The binder covers a stretch of β-strands and adjoining loops on the arginine repressor of an unclassified Candidatus Arthromitus. Much of this surface is nonpolar, with charged side chains and exposed backbone groups alongside. The binder, a helical protein of 72 residues, meets it mainly through its first two helices and the loop that follows them.

Target sequence, possibly a single domain of the protein: MIKNKRHEKIIDIIINKDIETQEELADELRSAGFDVTQATVSRDIKILKLIKISTNSGTYKYGVLNNQEFNEVTKVERYKTIIASSILSMEQIDKVLVIRTLPGAASVVGEVIDSLNLDDIAGNVAGDNTIFVMVRNENSIPNIQEKINNLIKS

Starting binder sequence: SEERRRSQLRMAFKMVEKMVKTPEDRKLVKENLQILHAKGLLGAVTDEEEDALLAAADDPEAFEAVRRELEQ

The two are predicted to dock like this:
Amino acid sequence: MIKNKRHEKIIDIIINKDIETQEELADELRSAGFDVTQATVSRDIKILKLIKISTNSGTYKYGVLNNQEFNEVTKVERYKTIIASSILSMEQIDKVLVIRTLPGAASVVGEVIDSLNLDDIAGNVAGDNTIFVMVRNENSIPNIQEKINNLIKS
Amino acid sequence: SEERRRSQLRMAFKMVEKMVKTPEDRKLVKENLQILHAKGLLGAVTDEEEDALLAAADDPEAFEAVRRELEQ
């Protein structure tokens, strides 16, 4: 997990825009409310291991050297948005975690839960606004709830 | 209502479908179906339909019968 808010914003910027220069990146960060110098941006590029990659037009743009780690960060941020906007409640009933969602949102929330790859989850099933999450050990449900709640509140 | 019953039956059948991996998962699914039915979360599903779902967990013919019913 990336702890630095400026670093998270840098990743968001370069995913969504073809940023060619450090000054362009600094300008985008300033527009997002970060007061940065070129030296700070240069250091951040080294820390995040950003590289320049070729575009179709023969110019370069910033990209991430470790695409797997980059994809995981972006995926987690999208999961937070979906879960925070969609889940209404969670309740443990024996070995089932029952999740209520906004109408039509249950299948998307179920996909997010599957993507968390929690070992104690046997699976989930989604209706229109209700998910049953089945676990192998009911003592794992409080930890599962905590992990989902941390995604909602972060 | 009939719509609520079929929706809950469909959800319960999905629980059975996901059990194919181990005998322990089969036991887990059957226990969860019974608990959820008794607690009213699958309360629109009839007792006969619950019996059919429990049979579907153990018997491929019963499984296909429930699947065909739901796919119409």

None of these binders has been made or assayed, and all structures and outcomes are computed.

From helix 1 of the binder, M11 and M15 lie against target V125 and F132, while K14 and K18 hydrogen bond to the target backbone. In helix 2, binder D25 forms a salt bridge with target R136, and L28, N32, I35 and L36 cover target D94, K95 and V96. Each mutant is built on the running best, initially the starting design, and compared with it. Substitutions are always in the binder.

## Mutant 1: L41F/L42Q

The loop mutant L41F/L42Q scores below the starting design. Binder L41 only grazes target I93, V98, R100 and F132, whereas phenylalanine settles against I93, V98 and F132. Next door, glutamine gives up most of leucine's contact with F132. Binder I35 and K39 gain contacts, but L28 loses target K95. A polar amide may be a poor cover for an aromatic ring, although the two substitutions cannot be judged separately.

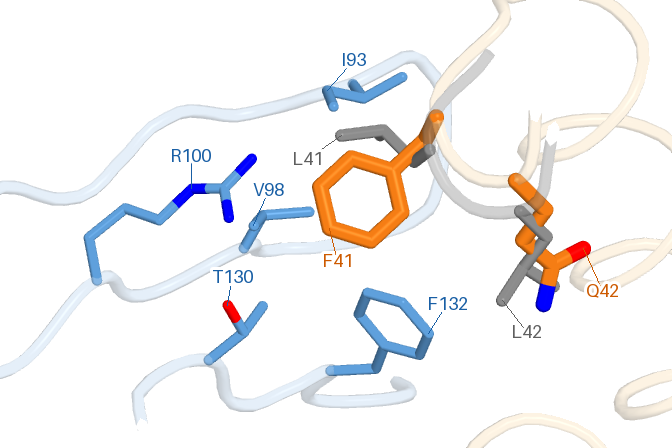
L41F/L42Q near target I93, V98, R100, T130 and F132, with old side chains in gray, new ones in orange and target residues in blue. Here and below, any dashes link polar atoms that lie close in one sampled model; some don't hold up in repeat predictions, and the text doesn't count them.

## Mutant 2: L28H

L28H is predicted to weaken binding. Leucine in helix 2 rests against target K95, whose long hydrocarbon stem can serve as a nonpolar surface. The flatter, more polar histidine hardly reaches it. Helix 1 also loses the M11 contact with target I131 and the K14 hydrogen bond to A126, suggesting a small shift of the whole binder.

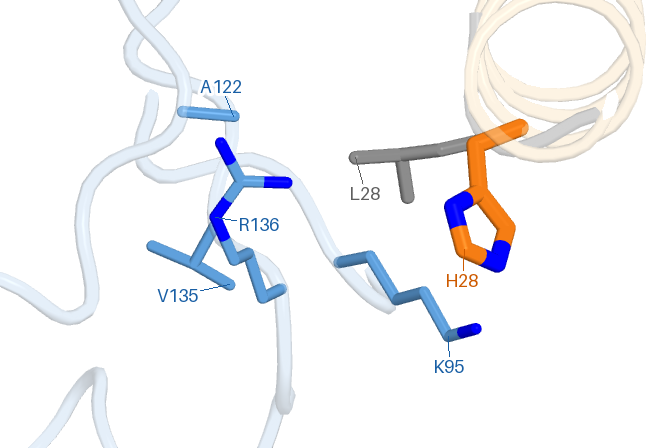
L28H with target K95, A122, V135 and R136.

## Mutant 3: L41E

By the model, L41E is far less likely to bind. The original leucine sits at the edge of target I93, V98, R100 and F132, and with glutamate the complex has no reliable arrangement. R100 might seem a partner for a carboxylate, but the other neighbors are nonpolar, and shielding a charge from water among them is probably costly.

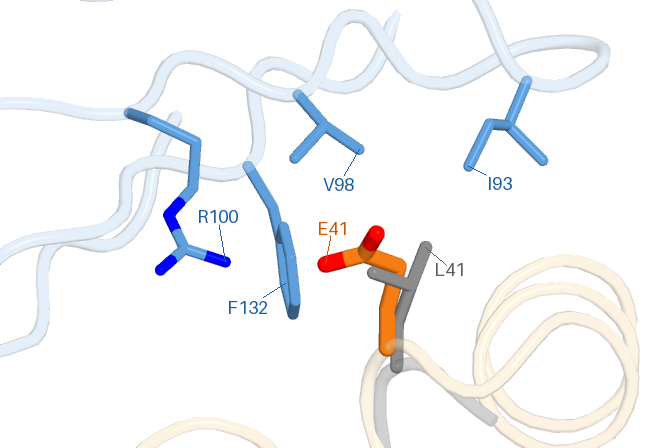
L41E beside target I93, V98, R100 and F132.

## Mutant 4: M15W

M15W scores far below the running best. Methionine extends from helix 1 onto target V125, F132 and M134, where its flexible chain can follow the surface. The mutant cannot be placed on the target with confidence. Tryptophan's rigid double ring is plausibly the wrong size and shape for this space.

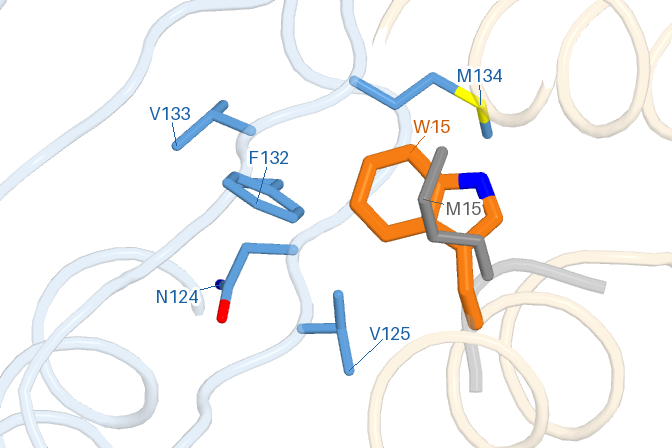
M15W among target N124, V125, F132, V133 and M134.

## Mutant 5: M11F

A large loss of binding is predicted for M11F. Binder M11 fits against target V125, A126, G127, T130, I131 and F132, and phenylalanine leaves the binding geometry uncertain. Both side chains are hydrophobic, so shape is the likelier problem: a ring cannot bend into a close-fitting site as methionine can.

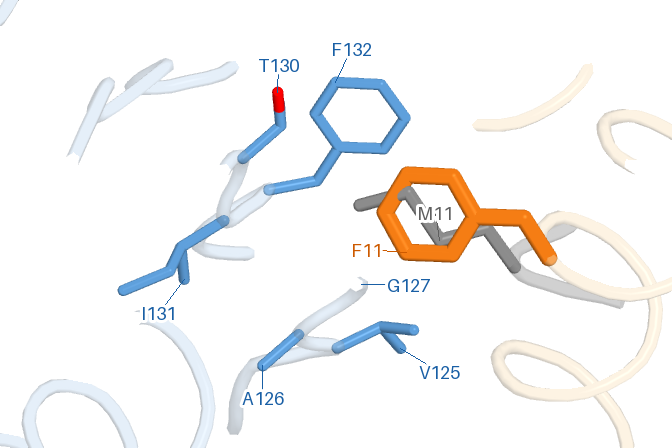
M11F with target V125, A126, G127, T130, I131 and F132.

## Mutant 6: L28I

L28I is predicted to diminish binding. Leucine's contact with target K95 disappears, and isoleucine merely brushes V135 and R136. The two residues are isomers, but isoleucine branches nearer the backbone, which may direct its bulk away from the lysine. As with histidine, a poorer outcome accompanies a looser fit against K95.

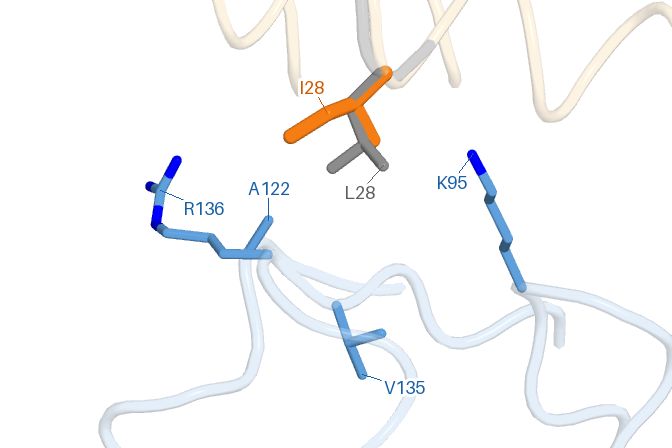
L28I near target K95, A122, V135 and R136.

## Mutant 7: I35K

With I35K, the binder is less likely to bind, by the model. Isoleucine in helix 2 lies against target D94, so a lysine could in principle supply a complementary charge. No dependable complex emerges, however, leaving no evidence that the charges pair. The starting design remains the running best.

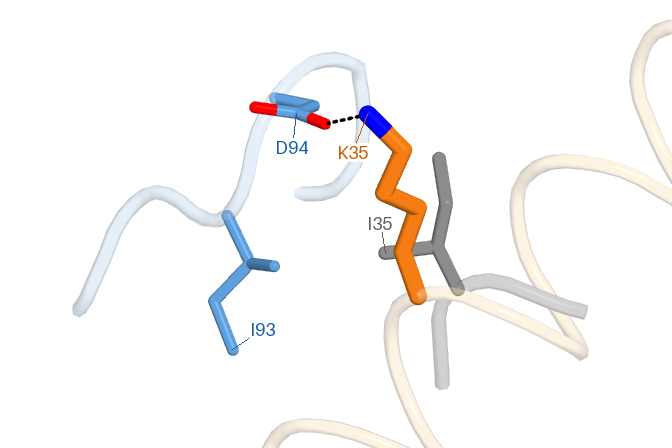
I35K beside target I93 and D94.

## Mutant 8: Q34R

Q34R is predicted to strengthen binding. Neither glutamine nor arginine at this helix 2 position makes a lasting contact with the target. The one gain lies elsewhere, as binder M19 comes to rest on target A122. Arginine may act through the binder's own structure, but the contacts do not establish a cause. Q34R is carried forward in the new running best.

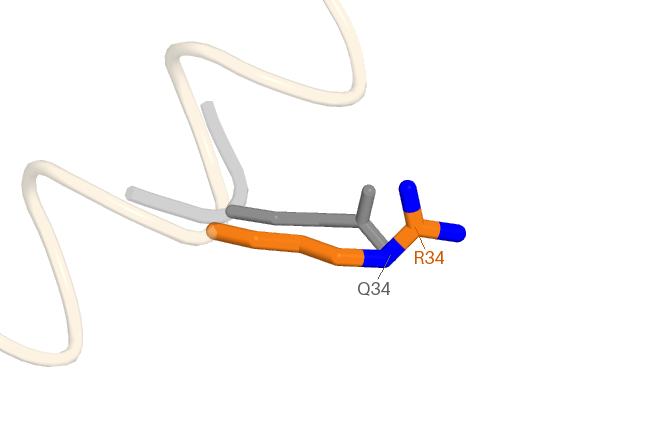
Q34R, with no target residue close enough to be drawn.

## Mutant 9: I35K with R34 present

Made in the Q34R background, I35K scores below the running best. Here isoleucine only skims target I93 and D94, while lysine lies against D94 and forms a salt bridge with it. Meanwhile, binder L41 loses the contact with target F132 that it makes in this background. An ion pair competing with water often yields little, perhaps too little here to offset lost nonpolar packing.

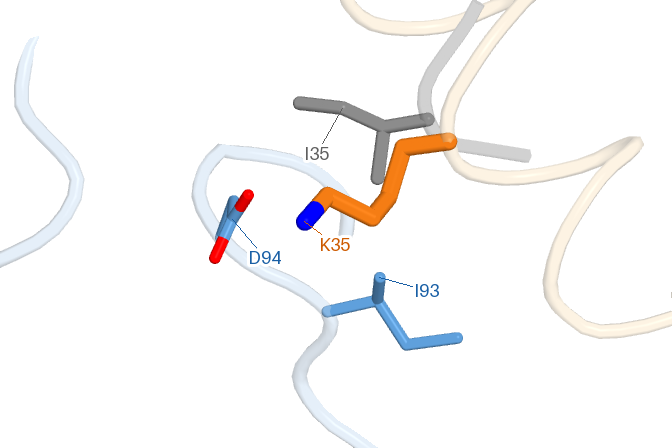
I35K in the Q34R background, with target I93 and D94.

## Mutant 10: M15L/L36F

M15L/L36F is predicted to weaken binding greatly. Leucine at position 15 keeps target V125 and M134 but no longer reaches F132. Phenylalanine at position 36, in helix 2, keeps leucine's partners, V96 and F132.

The surrounding contacts rearrange. Binder L28 and N32 move from target K95 and V96, respectively, onto M134, while I35 picks up K95 and K14 loses its packing against V125. A shorter side chain on one helix and a bulkier one on the other may together change how the binder sits.

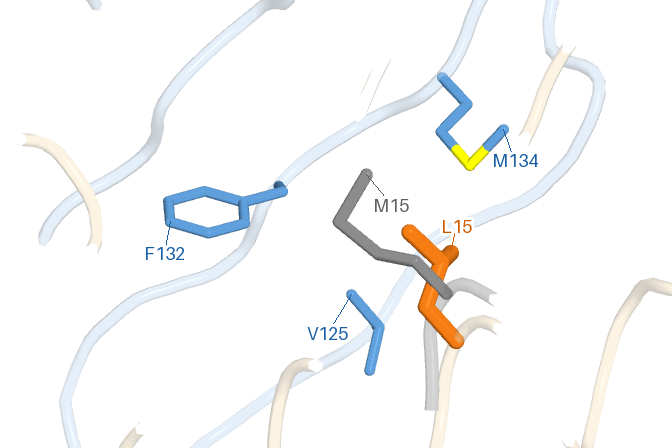
M15L with target V125, F132 and M134.

## Mutant 11: N32S/E61A

The pair N32S/E61A is predicted to boost binding. In helix 2, asparagine touches target V96, whereas the smaller serine touches M134. Position 61, in helix 4, has no persistent target contact as either glutamate or alanine. Serine may fit more easily against this nonpolar surface, and alanine may stabilize its helix, but neither is tested alone. Both join Q34R in the running best.

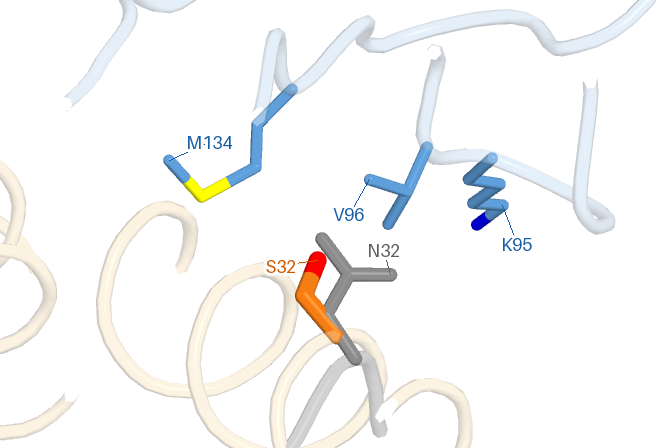
N32S near target K95, V96 and M134.

## Mutant 12: I35T/L36F

I35T/L36F falls far below the running best in score. Before the change, binder I35 lies against target D94, and L36 against V96 and F132. Afterward, the model finds no convincing placement. Threonine removes nonpolar surface while phenylalanine adds bulk beside it, and either could be responsible. L36F is also present in mutant 10, which casts suspicion on the ring without isolating it.

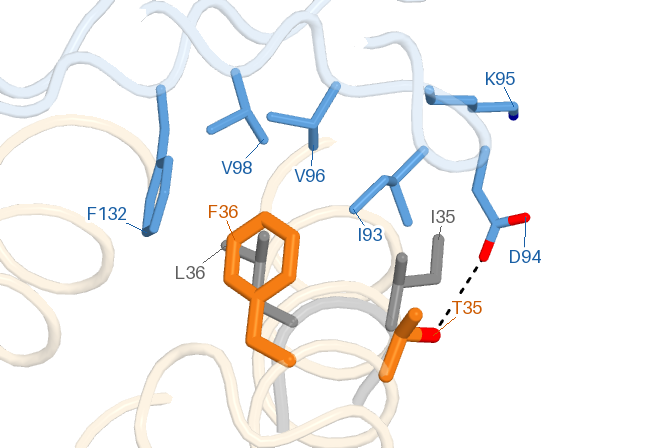
I35T/L36F with target I93, D94, K95, V96, V98 and F132.

## Mutant 13: L41V

By the model, L41V is more likely to bind. In the current background leucine packs against target I93, V98 and F132, and valine retains all of these partners. Binder L36 additionally reaches I93. The shorter side chain may let helix 2 settle closer while keeping the patch covered. A preference for a compact nonpolar residue would also fit the earlier results with glutamate and, less directly, phenylalanine. L41V is added to the running best.

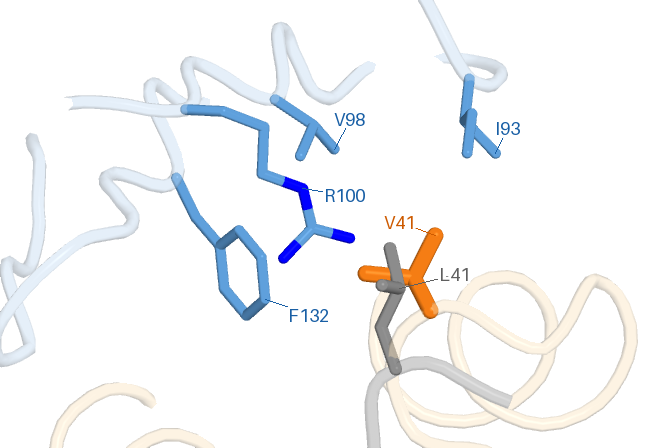
L41V beside target I93, V98, R100 and F132.

## Mutant 14: E31Q

E31Q leaves predicted binding essentially unchanged. Glutamate in helix 2 makes only glancing contact with target K95, while glutamine forms a hydrogen bond to D94. At the rim of an interface, such a bond probably just replaces one to water. The running best keeps E31.

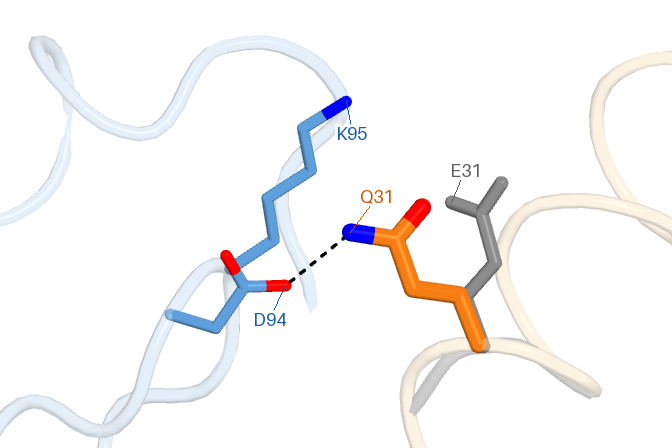
E31Q with target D94 and K95.

## Mutant 15: M19Q/L28E

Binding is predicted to diminish sharply with M19Q/L28E. Binder M19, in helix 1, now covers target A122, G123 and M134, but glutamine retains only M134. Glutamate at position 28 preserves the packing against K95 and adds a salt bridge to it. Both substitutions replace a hydrophobic side chain with a polar one, and the new ion pair apparently cannot compensate. How the loss divides between them is unknown.

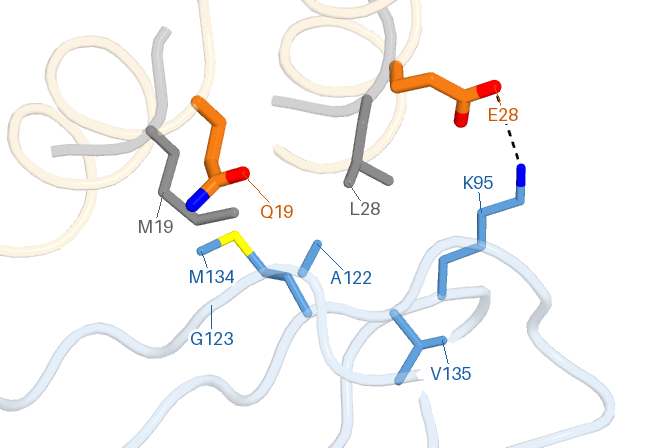
M19Q/L28E near target K95, A122, G123, M134 and V135.

## Mutant 16: S32V/L36W

S32V/L36W is much less likely to bind, according to the model. In the running best, S32 lightly touches target V96, and L36 fits against I93, V96 and F132. The mutant has no well-defined position on the target. Both side chains grow, one helical turn apart, so crowding is a reasonable inference, though it cannot be assigned to either alone.

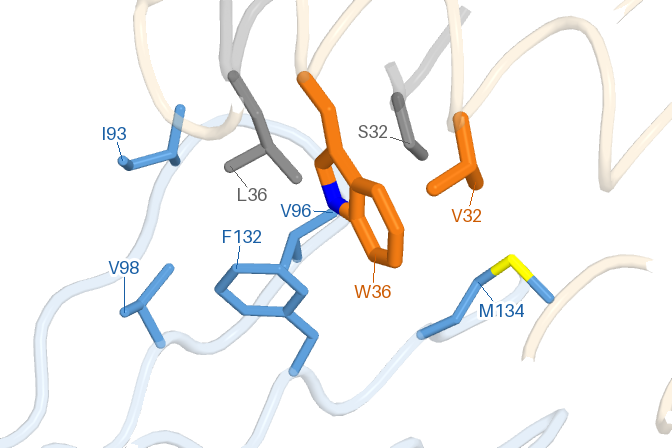
S32V/L36W with target I93, V96, V98, F132 and M134.

## Mutant 17: L42I

L42I scores about level with the running best. Isoleucine rests on target F132 just as leucine does, and binder L28 gains a contact with R136. This loop position seems to accept either branching pattern, unlike position 28, where the same exchange is unfavorable. L42 is retained.

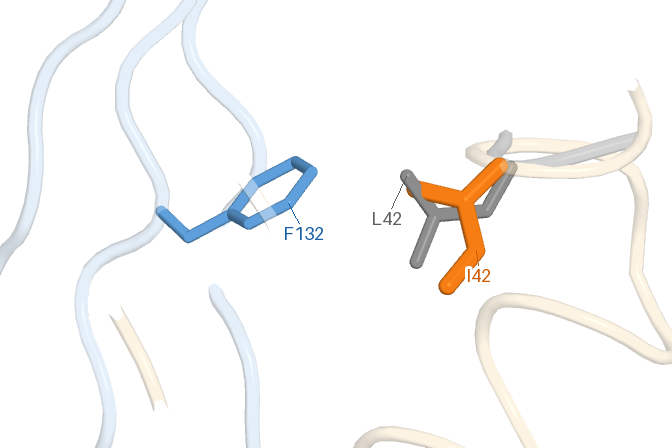
L42I beside target F132.

## The resulting design and its interface

The best design overall is N32S/Q34R/L41V/E61A. It scores far above the starting design, and its interface is predicted with confidence.

Final binder sequence: SEERRRSQLRMAFKMVEKMVKTPEDRKLVKESLRILHAKGVLGAVTDEEEDALLAAADDPAAFEAVRRELEQ

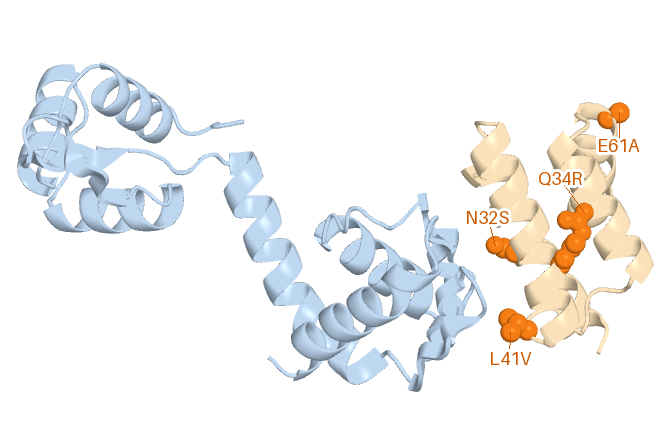
The final complex, with the target in pale blue, the binder in pale orange and side chains that differ from the start as orange spheres.

The predictions favor nonpolar side chains closely fitted around target F132. On helix 1 of the binder, flexible methionines suit position 11, against target V125, A126, G127, T130 and F132, and position 15, against F132 and M134. M19 extends this cover to target A122 and G123. Binder K14 and K18 hydrogen bond to the backbone of target A126 and N124, and D25 pairs with R136, although these polar anchors are never varied.

Along helix 2 and the loop, the model prefers leucine at binder position 28 against target K95, isoleucine at 35 against I93 and D94, and leucine at 36 against I93, V96 and F132. Compact valine is favored at 41, over target I93, V98 and F132, and either leucine or isoleucine serves at 42. Serine at 32 and alanine at 61 are supported only as a pair, and arginine at 34 helps without steady contact with the target.

The predictions argue against aromatic rings at binder positions 11 and 15, and probably at 36, where they appear only in double mutants. They also disfavor a charge at 41 and the exchange of nonpolar packing at 28 or 35 for a salt bridge. On this surface, modelled binding appears to depend more on the size and shape of hydrophobic side chains than on added polar contacts.